The binder, a nanobody, covers a largely hydrophobic surface of a HIT family protein from Bacillota, made up of the N-terminal helix and neighbouring loops and strands. Every structure and binding outcome here is computed, not measured.

Target sequence: MCIFCKIISKEIPSSILYEDKDTLAILDVSQVTLGHTLILPKQHFDDFRHAPDETLAHCMSVVQRVADGLEAAFEPIGFNIISNCGEAAGQSVHHLHFHLIPRYDGNDGLTLKFRASQNPNLEEILNVYNKKNNT

Starting nanobody: QVQLQESGGGLVQPGGSLRLSCAASGSISDANFLGWYRQAPGKQRELVAAIILVVGIYYADSVKGRFTISRDNAKNTVYLQMNSLKPEDTAVYYCTALIDREDEMYWGQGTQVTVSS

Here is the predicted structure of the unmutated complex.
């Protein structure tokens, strides 16, 4: 009974850009950039790790469709697609959703900061992964 | 648990104003939904105004332009400013909250608003 489930059921109103049988696309009120949109499956899954492949595939097709519509309306020069999974990644609502964030030149509202590791050992990282996954 | 307590209801003449307050026993800064419902005798409960995560501020058509919802996170308080009151606004008004990560809807006890000459 999360806030997104209530929005999907129309118990709580939203600004809908696109809707089909399985998926809803709504404007995010923060509008970190013009056209900032959330795409979410109507069925409740906590995050991408818990959703069926077909649900994830359909969500991405809707992201693509909505991105085409945003391009026509606002002429962005790029997009970021973000799905936060877990509290450490900033997930606050535990219902799978994708941020579709159009990008524009100049001072748009999204800043991403990456800090590279000092001397990563890619061979060791790969070996650990393969050993834990029996590959 | 969060407890919600409404205040500011009462008797007012048509055209008058009232300000409802809803004090929360805990933080509301992470609320997914903060809202006011009302219920008149013999009618279904209706959503009047809300501050909704992601969506923004909602007003029922019957109150648009007359009512204003706001919040003061420092005081853990939600307000409903009601102007140009009409007899049709007579109801018990309930404060509600849905707190982040709790998925629990909390309700106040309600405050009576009566608009009558």
């Amino acid at each position: 009974m999360c806030i997104f489930c209530k929005i999907i059921s129309k118990e709580i109103p939203s600004s809908i850009l696109y809707e089909d049988k399985d998926t809803l696309a709504i404007l995010d009120v923060s509008q970190v950039t013009l056209g900032h949109t959330l795409i979410l499956p109507k069925q409740h899954f906590d995050d991408f790790r818990h959703a069926p492949d077909e649900t994830l595939a359909h969500c991405m097709s809707v992201v693509q469709r909505v991105a085409d519509g945003l391009e026509a309306a606002f002429e962005p020069i790029g997009f970021n697609i973000i799905s936060n999974c877990g509290e450490a990644a900033g997930q606050s609502v535990h219902h799978l959703h994708f941020h579709l964030i159009p990008r524009y030149d100049g001072n748009d509202g999204l800043t991403l900061k990456f800090r590279a590791s000092q001397n990563p050992n890619l061979e060791e990282i790969l070996n650990v992964y393969n050993k834990k996954n029996n590959t | 648990q969060v407890q919600l307590q409404e205040s500011g209801g009462g008797l007012v003449q048509p055209g008058g104003s009232l300000r409802l307050s809803c004090a929360a026993s805990g933080s509301i800064s992470d609320a997914n939904f903060l809202g006011w419902y009302r219920q008149a005798p013999g009618k279904q409960r209706e959503l009047v105004a809300a501050i909704i995560l992601v969506v923004g501020i909602y007003y029922a058509d019957s109150v648009k332009g007359r009512f204003t919802i706001s919040r003061d996170n420092a005081k853990n308080t939600v307000y409903l400013q009601m102007n140009s009151l009409k007899p049709e606004d007579t109801a018990v008004y309930y404060c509600t909250a849905l707190i982040d990560r709790e998925d629990e809807m909390y309700w106040g006890q309600g405050t009576q608003v009566t608009v009558s000459s």

Numbering is sequential along each chain, with no antibody scheme. Each candidate is built on and compared with the parent, the best design so far.

## Candidate 1: CDR2

I52V, V54Y and Y58V all fall in CDR2. Ile52 rests on target Ile3, Ile12 and Pro13, and Tyr58 on Pro13. Val54 meets target Phe4, Asp28 and Leu38, with a backbone hydrogen bond to Val29. The candidate is probably much tighter and becomes the parent.

Tyr54 keeps that bond and lies against target Phe4, Leu38 and Val93, plausibly filling a hydrophobic recess better than valine. Val52 retains target Ile3 and Ile12, Val58 covers Ile12 and Pro13, and framework Tyr37 gains a hydrogen bond to target Glu11. The changes share the credit.

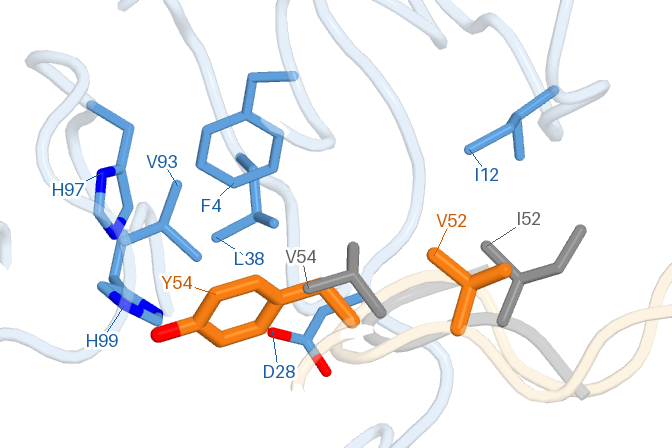
V54Y and I52V near target Phe4, Ile12, Leu38 and Val93, with old side chains gray, new ones orange and target residues blue. The close-ups each come from a single predicted structure, whose polar contacts are dashed; the text goes by what most predictions agree on, which may be fewer bonds.

## Candidate 2: positions 32 and 105

N32T changes a CDR1 residue touching target Ile3, and M105E a CDR3 residue touching target Lys6. In silico this looks like an upgrade, and both carry forward.

Thr32 stays on Ile3, while Glu105 forms a salt bridge with Lys6. Binder Asp100 gains hydrogen bonds to target His94, although Arg101 loses a salt bridge to target Glu87. The new polar pairings may explain the gain.

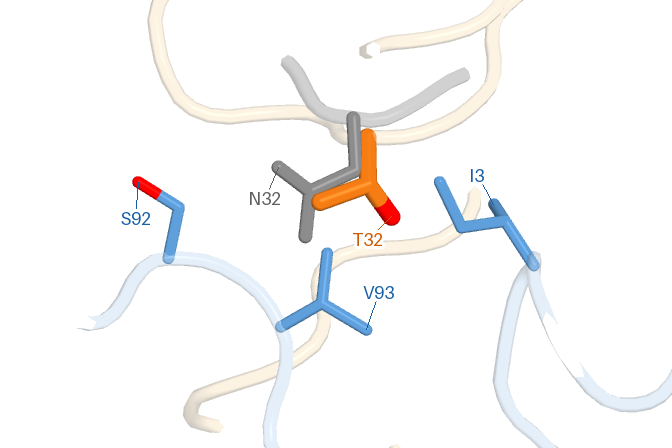
N32T beside target Ile3, Ser92 and Val93.

## Candidate 3: positions 54, 56 and 98

Next come Y54T, G56D and L98I. Tyr54 occupies its recess, which also includes target His99, Gly56 grazes target Val29, and Leu98 in CDR3 rests on target Cys2 and Ile3. Binding is expected to fall sharply.

No reliable pose emerges, so contacts cannot explain it, though losing the ring and replacing glycine are both suspects.

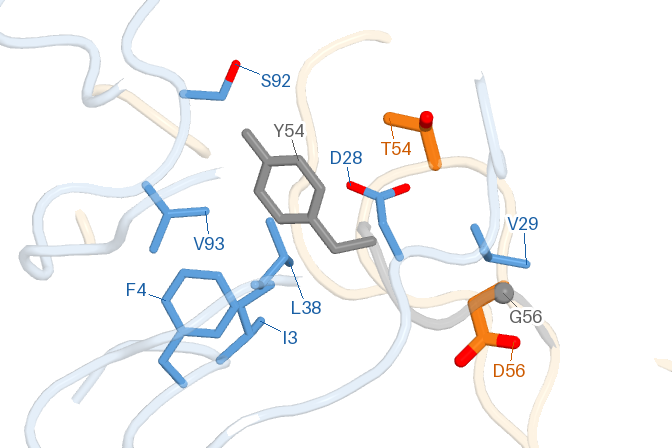
Y54T and G56D laid onto the parent's pose, near target Phe4, Val29 and Leu38.

## Candidate 4: positions 52 and 54

V52I and Y54V restore the starting residues where Val52 touches target Ile3 and Ile12 and Tyr54 sits in the recess. Introducing them greatly lowers predicted affinity.

Ile52 keeps the same partners. Val54 retains the backbone bond and picks up target Asp28 but misses Val93 and His99, suggesting that the ring's reach matters.

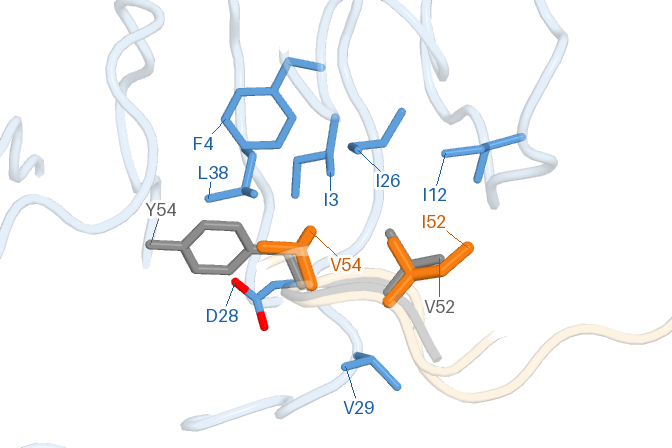
Y54V and V52I near target Ile3, Phe4, Ile12 and Leu38.

## Candidate 5: positions 53, 56 and 58

L53R, G56L and V58L alter CDR2. Leu53 only brushes target Ile3, Ser92 and Val93, Gly56 skims Val29, and Val58 rests on Pro13. The result is probably far looser than the parent.

The binder cannot be placed with confidence. Added bulk or charge may disturb the loop, but no single change can be blamed.

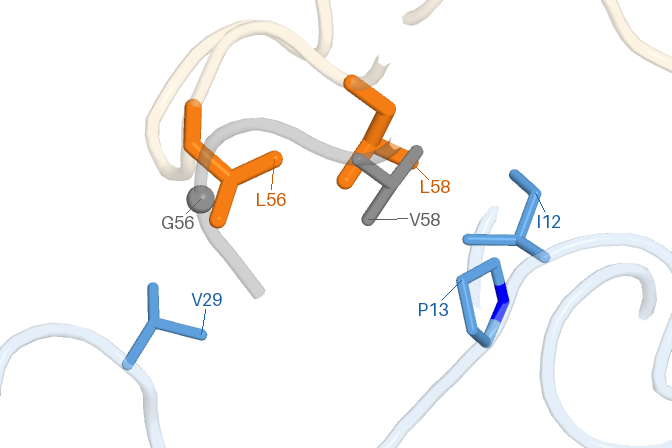
V58L and G56L near target Ile12, Pro13 and Val29.

## Candidate 6: positions 54 and 100

Y54V removes the ring from the recess, and D100S replaces the aspartate that touches target Val93 and hydrogen-bonds to the side chain and backbone of His94. Computationally, this is a downgrade.

Val54 again misses Val93 and His99, and Ser100 makes only glancing contact with target Ser92 and His94. Either loss could contribute.

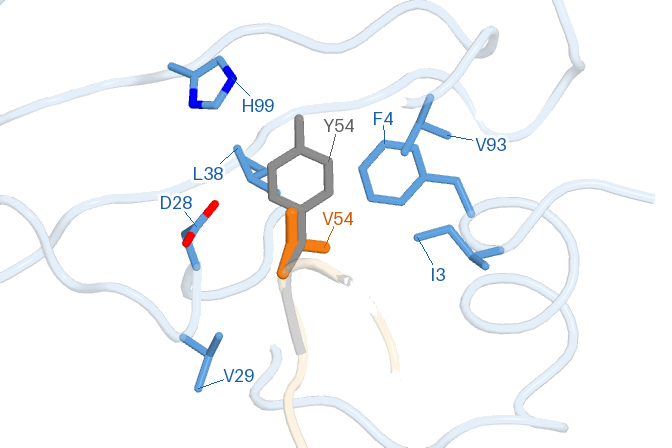
Y54V near target Phe4, Leu38, Val93 and His99.

## Candidate 7: positions 58 and 103

V58W enlarges the residue on target Pro13, and D103M replaces a CDR3 residue just reaching target Met1. Predicted binding drops steeply.

Trp58 still touches Pro13, Met103 finds no stable partner, and binder Arg101 regains its salt bridge to target Glu87. These contacts do not explain so large a loss.

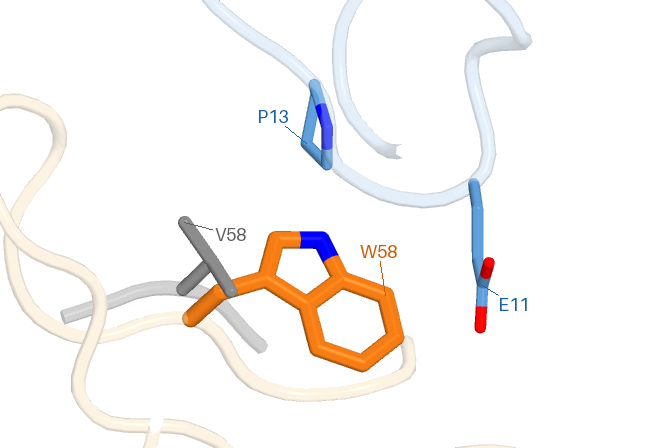
V58W beside target Glu11 and Pro13.

## Candidate 8: positions 32, 53 and 55

T32W, L53V and V55F come together. Thr32 touches target Ile3, Leu53 sits at the fringe of the interface, and Val55 rests on target Ile7. They cut modelled affinity heavily.

There is no dependable pose to inspect; the added rings may simply lack room.

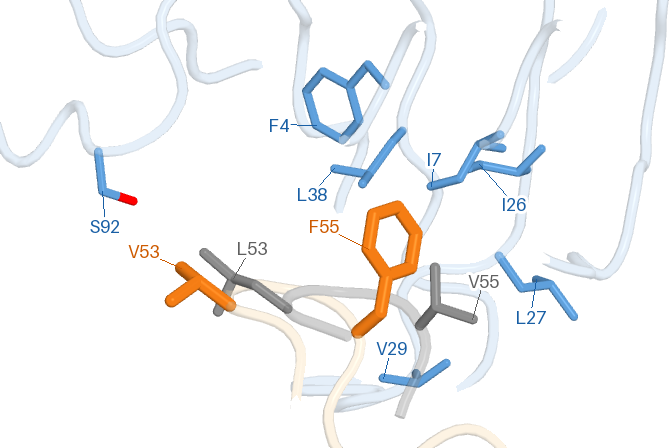
V55F and L53V near target Phe4, Ile7 and Leu38.

## Candidate 9: positions 32 and 100

T32L and D100Y replace the threonine on target Ile3 and the aspartate bonded to target His94. This candidate is likely to be looser than the parent.

Leu32 meets target Ser92 instead, and Tyr100 holds no steady contact. Binder Tyr37 gains a hydrogen bond to target Lys6, but that apparently cannot offset losing the His94 bonds.

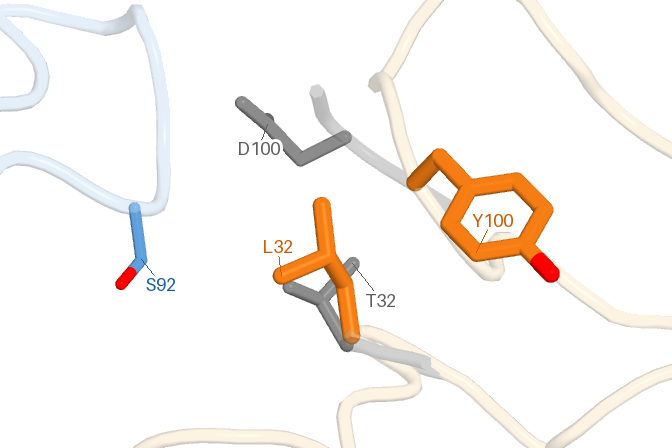
D100Y and T32L near target Ser92, with the parent laid onto the new pose.

## Candidate 10: positions 55 and 56

V55I and G56A each add one carbon, beside target Ile7 and Val29 respectively. The calculation shows a major downgrade.

No convincing pose is found. Such small additions hint at a tight fit, or at a backbone conformation that needs glycine.

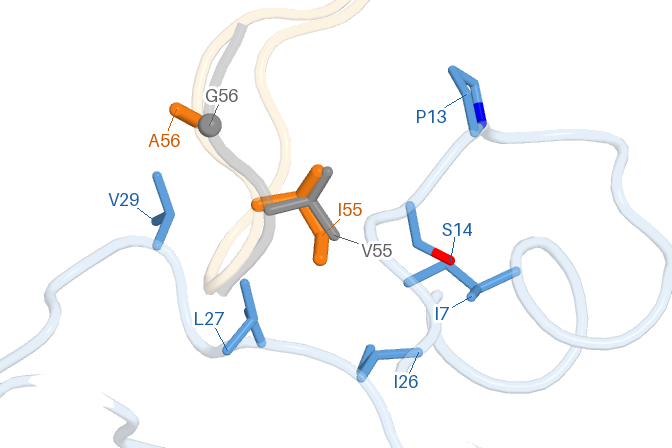
V55I and G56A near target Ile7, Ser14 and Val29.

## Candidate 11: positions 33 and 104

F33L changes the CDR1 ring resting on target Ile12, and E104A a CDR3 residue with no lasting target contact. Binding is expected to rise, and this becomes the parent.

Leu33 spans target Ile3 and Ile12, while binder Val58 regains Ile12 and Leu98 reaches target Met1. Leucine may nest better between the isoleucines, though Ala104, still out of contact, could help indirectly.

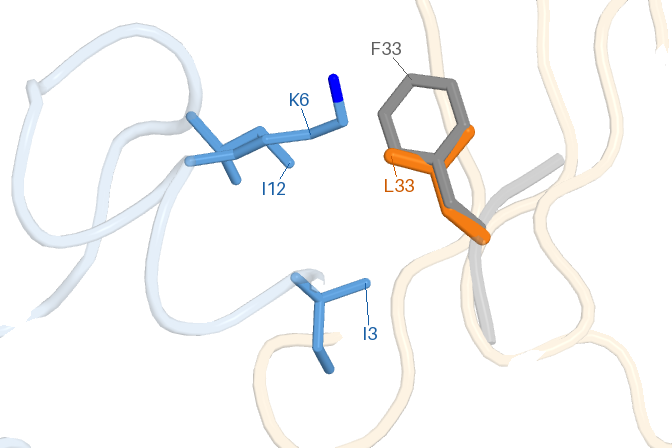
F33L near target Ile3, Lys6 and Ile12.

## Candidate 12: positions 54 and 56

Y54S shrinks the residue in the recess, and G56N adds a side chain next to target Val29. Together they lower predicted affinity substantially.

Asn56 now leans on Val29, but Ser54 has no consistent contact and binder Val55 leaves target Ile7. The loop seems to have lost its seat.

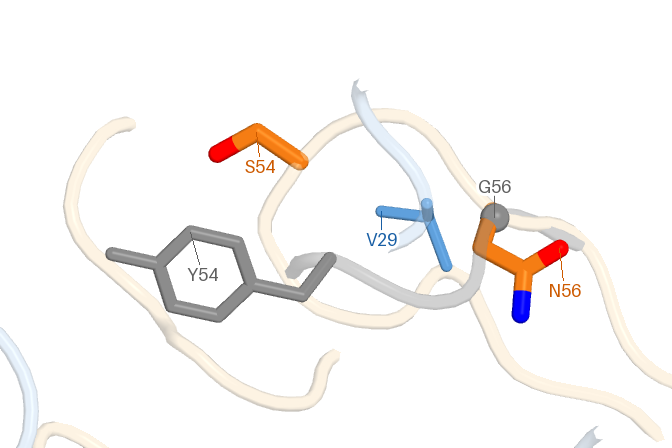
Y54S and G56N near target Val29, with the parent laid onto the new pose.

## Candidate 13: positions 58 and 98

V58Y and L98V alter the valine on target Ile12 and Pro13 and the leucine on target Met1, Cys2 and Ile3. Binding is probably weaker than the parent's.

Tyr58 keeps only Pro13 and Val98 only Ile3, so reduced hydrophobic packing at either site could be responsible.

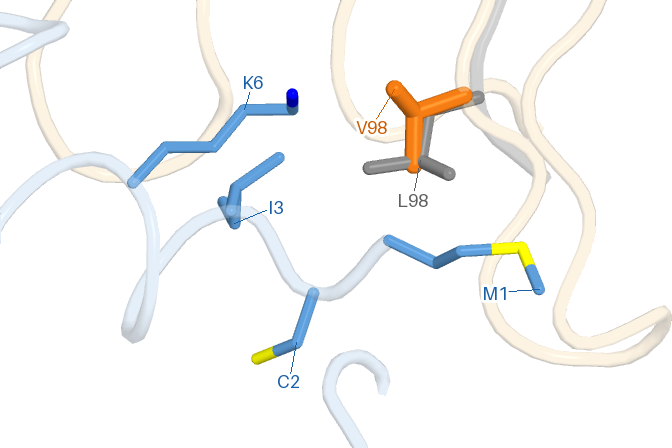
L98V near target Met1, Cys2, Ile3 and Lys6.

## Candidate 14: positions 55, 58 and 100

V55W, V58L and D100F enlarge the residues on target Ile7, on Ile12 and Pro13, and on Val93 and His94. In silico, this is a severe downgrade.

The pose is too uncertain to read. Crowding is plausible, and phenylalanine cannot reproduce aspartate's hydrogen bonds.

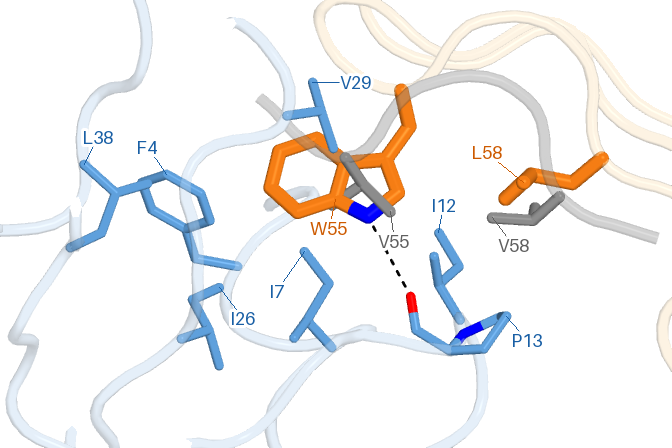
V55W and V58L near target Ile7, Ile12 and Pro13.

## Candidate 15: positions 53, 54 and 98

L53V, Y54S and L98K change the peripheral Leu53, the ring in the recess and the leucine on the target's N-terminus. Expected binding falls a long way.

Val53 remains marginal. Ser54 keeps only target Phe4 and the Val29 bond, and Lys98 bonds to the backbone of target Met1 but leaves Ile3. Binder Asp100 also loses its bonds to target His94. The emptied recess is a likely contributor.

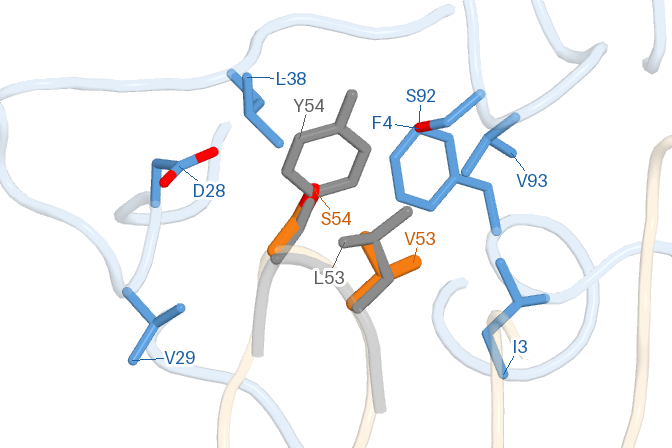
Y54S and L53V near target Phe4, Val29, Leu38 and Val93.

## Candidate 16: positions 98 and 103

L98V shortens the leucine on target Met1, Cys2 and Ile3, and D103S replaces the aspartate grazing Met1. Predicted affinity stays about level, and the parent is kept.

Val98 touches only Ile3, and Ser103 makes no regular contact. The Met1 and Cys2 contacts seem dispensable, which points to V58Y as the likelier cost in candidate 13.

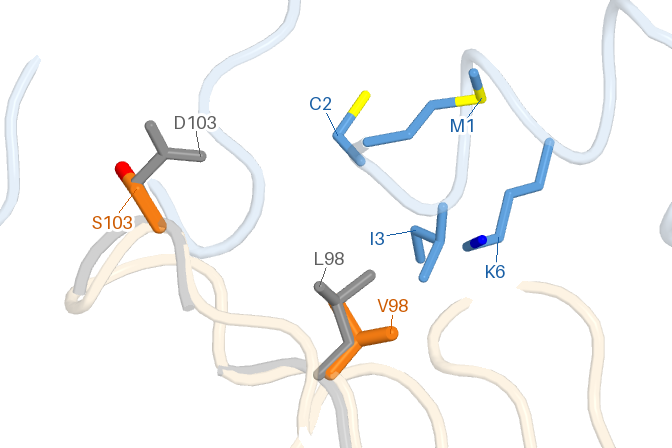
L98V and D103S near target Met1, Cys2, Ile3 and Lys6.

## What the target wants

The best design is candidate 11, carrying N32T, F33L, I52V, V54Y, Y58V, E104A and M105E. It has a confidently modelled interface and is predicted to bind far better than the start.

Final nanobody: QVQLQESGGGLVQPGGSLRLSCAASGSISDATLLGWYRQAPGKQRELVAAIVLYVGIVYADSVKGRFTISRDNAKNTVYLQMNSLKPEDTAVYYCTALIDREDAEYWGQGTQVTVSS

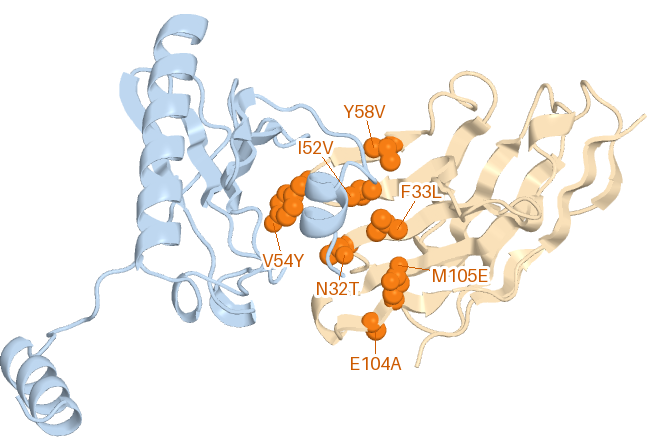
The final complex, target pale blue and binder pale orange, with side chains that differ from the start as orange spheres.

The predictions favor tyrosine at binder position 54, packed against target Phe4, Leu38, Val93 and His99 and backbone-bonded to Val29. Around it they favor compact side chains: Thr32, Leu33, Val52, Val55 and Val58 over target Ile3, Ile7, Ile12 and Pro13, with leucine or valine at 98. The favored polar pairs are binder Asp100 with target His94, Glu105 with target Lys6, and Tyr37 with target Glu11.

They argue against shrinking Tyr54, enlarging Val55 or Val58, and replacing Gly56 or Asp100. Since every candidate combines changes, these preferences are inferred from recurring patterns, not isolated effects.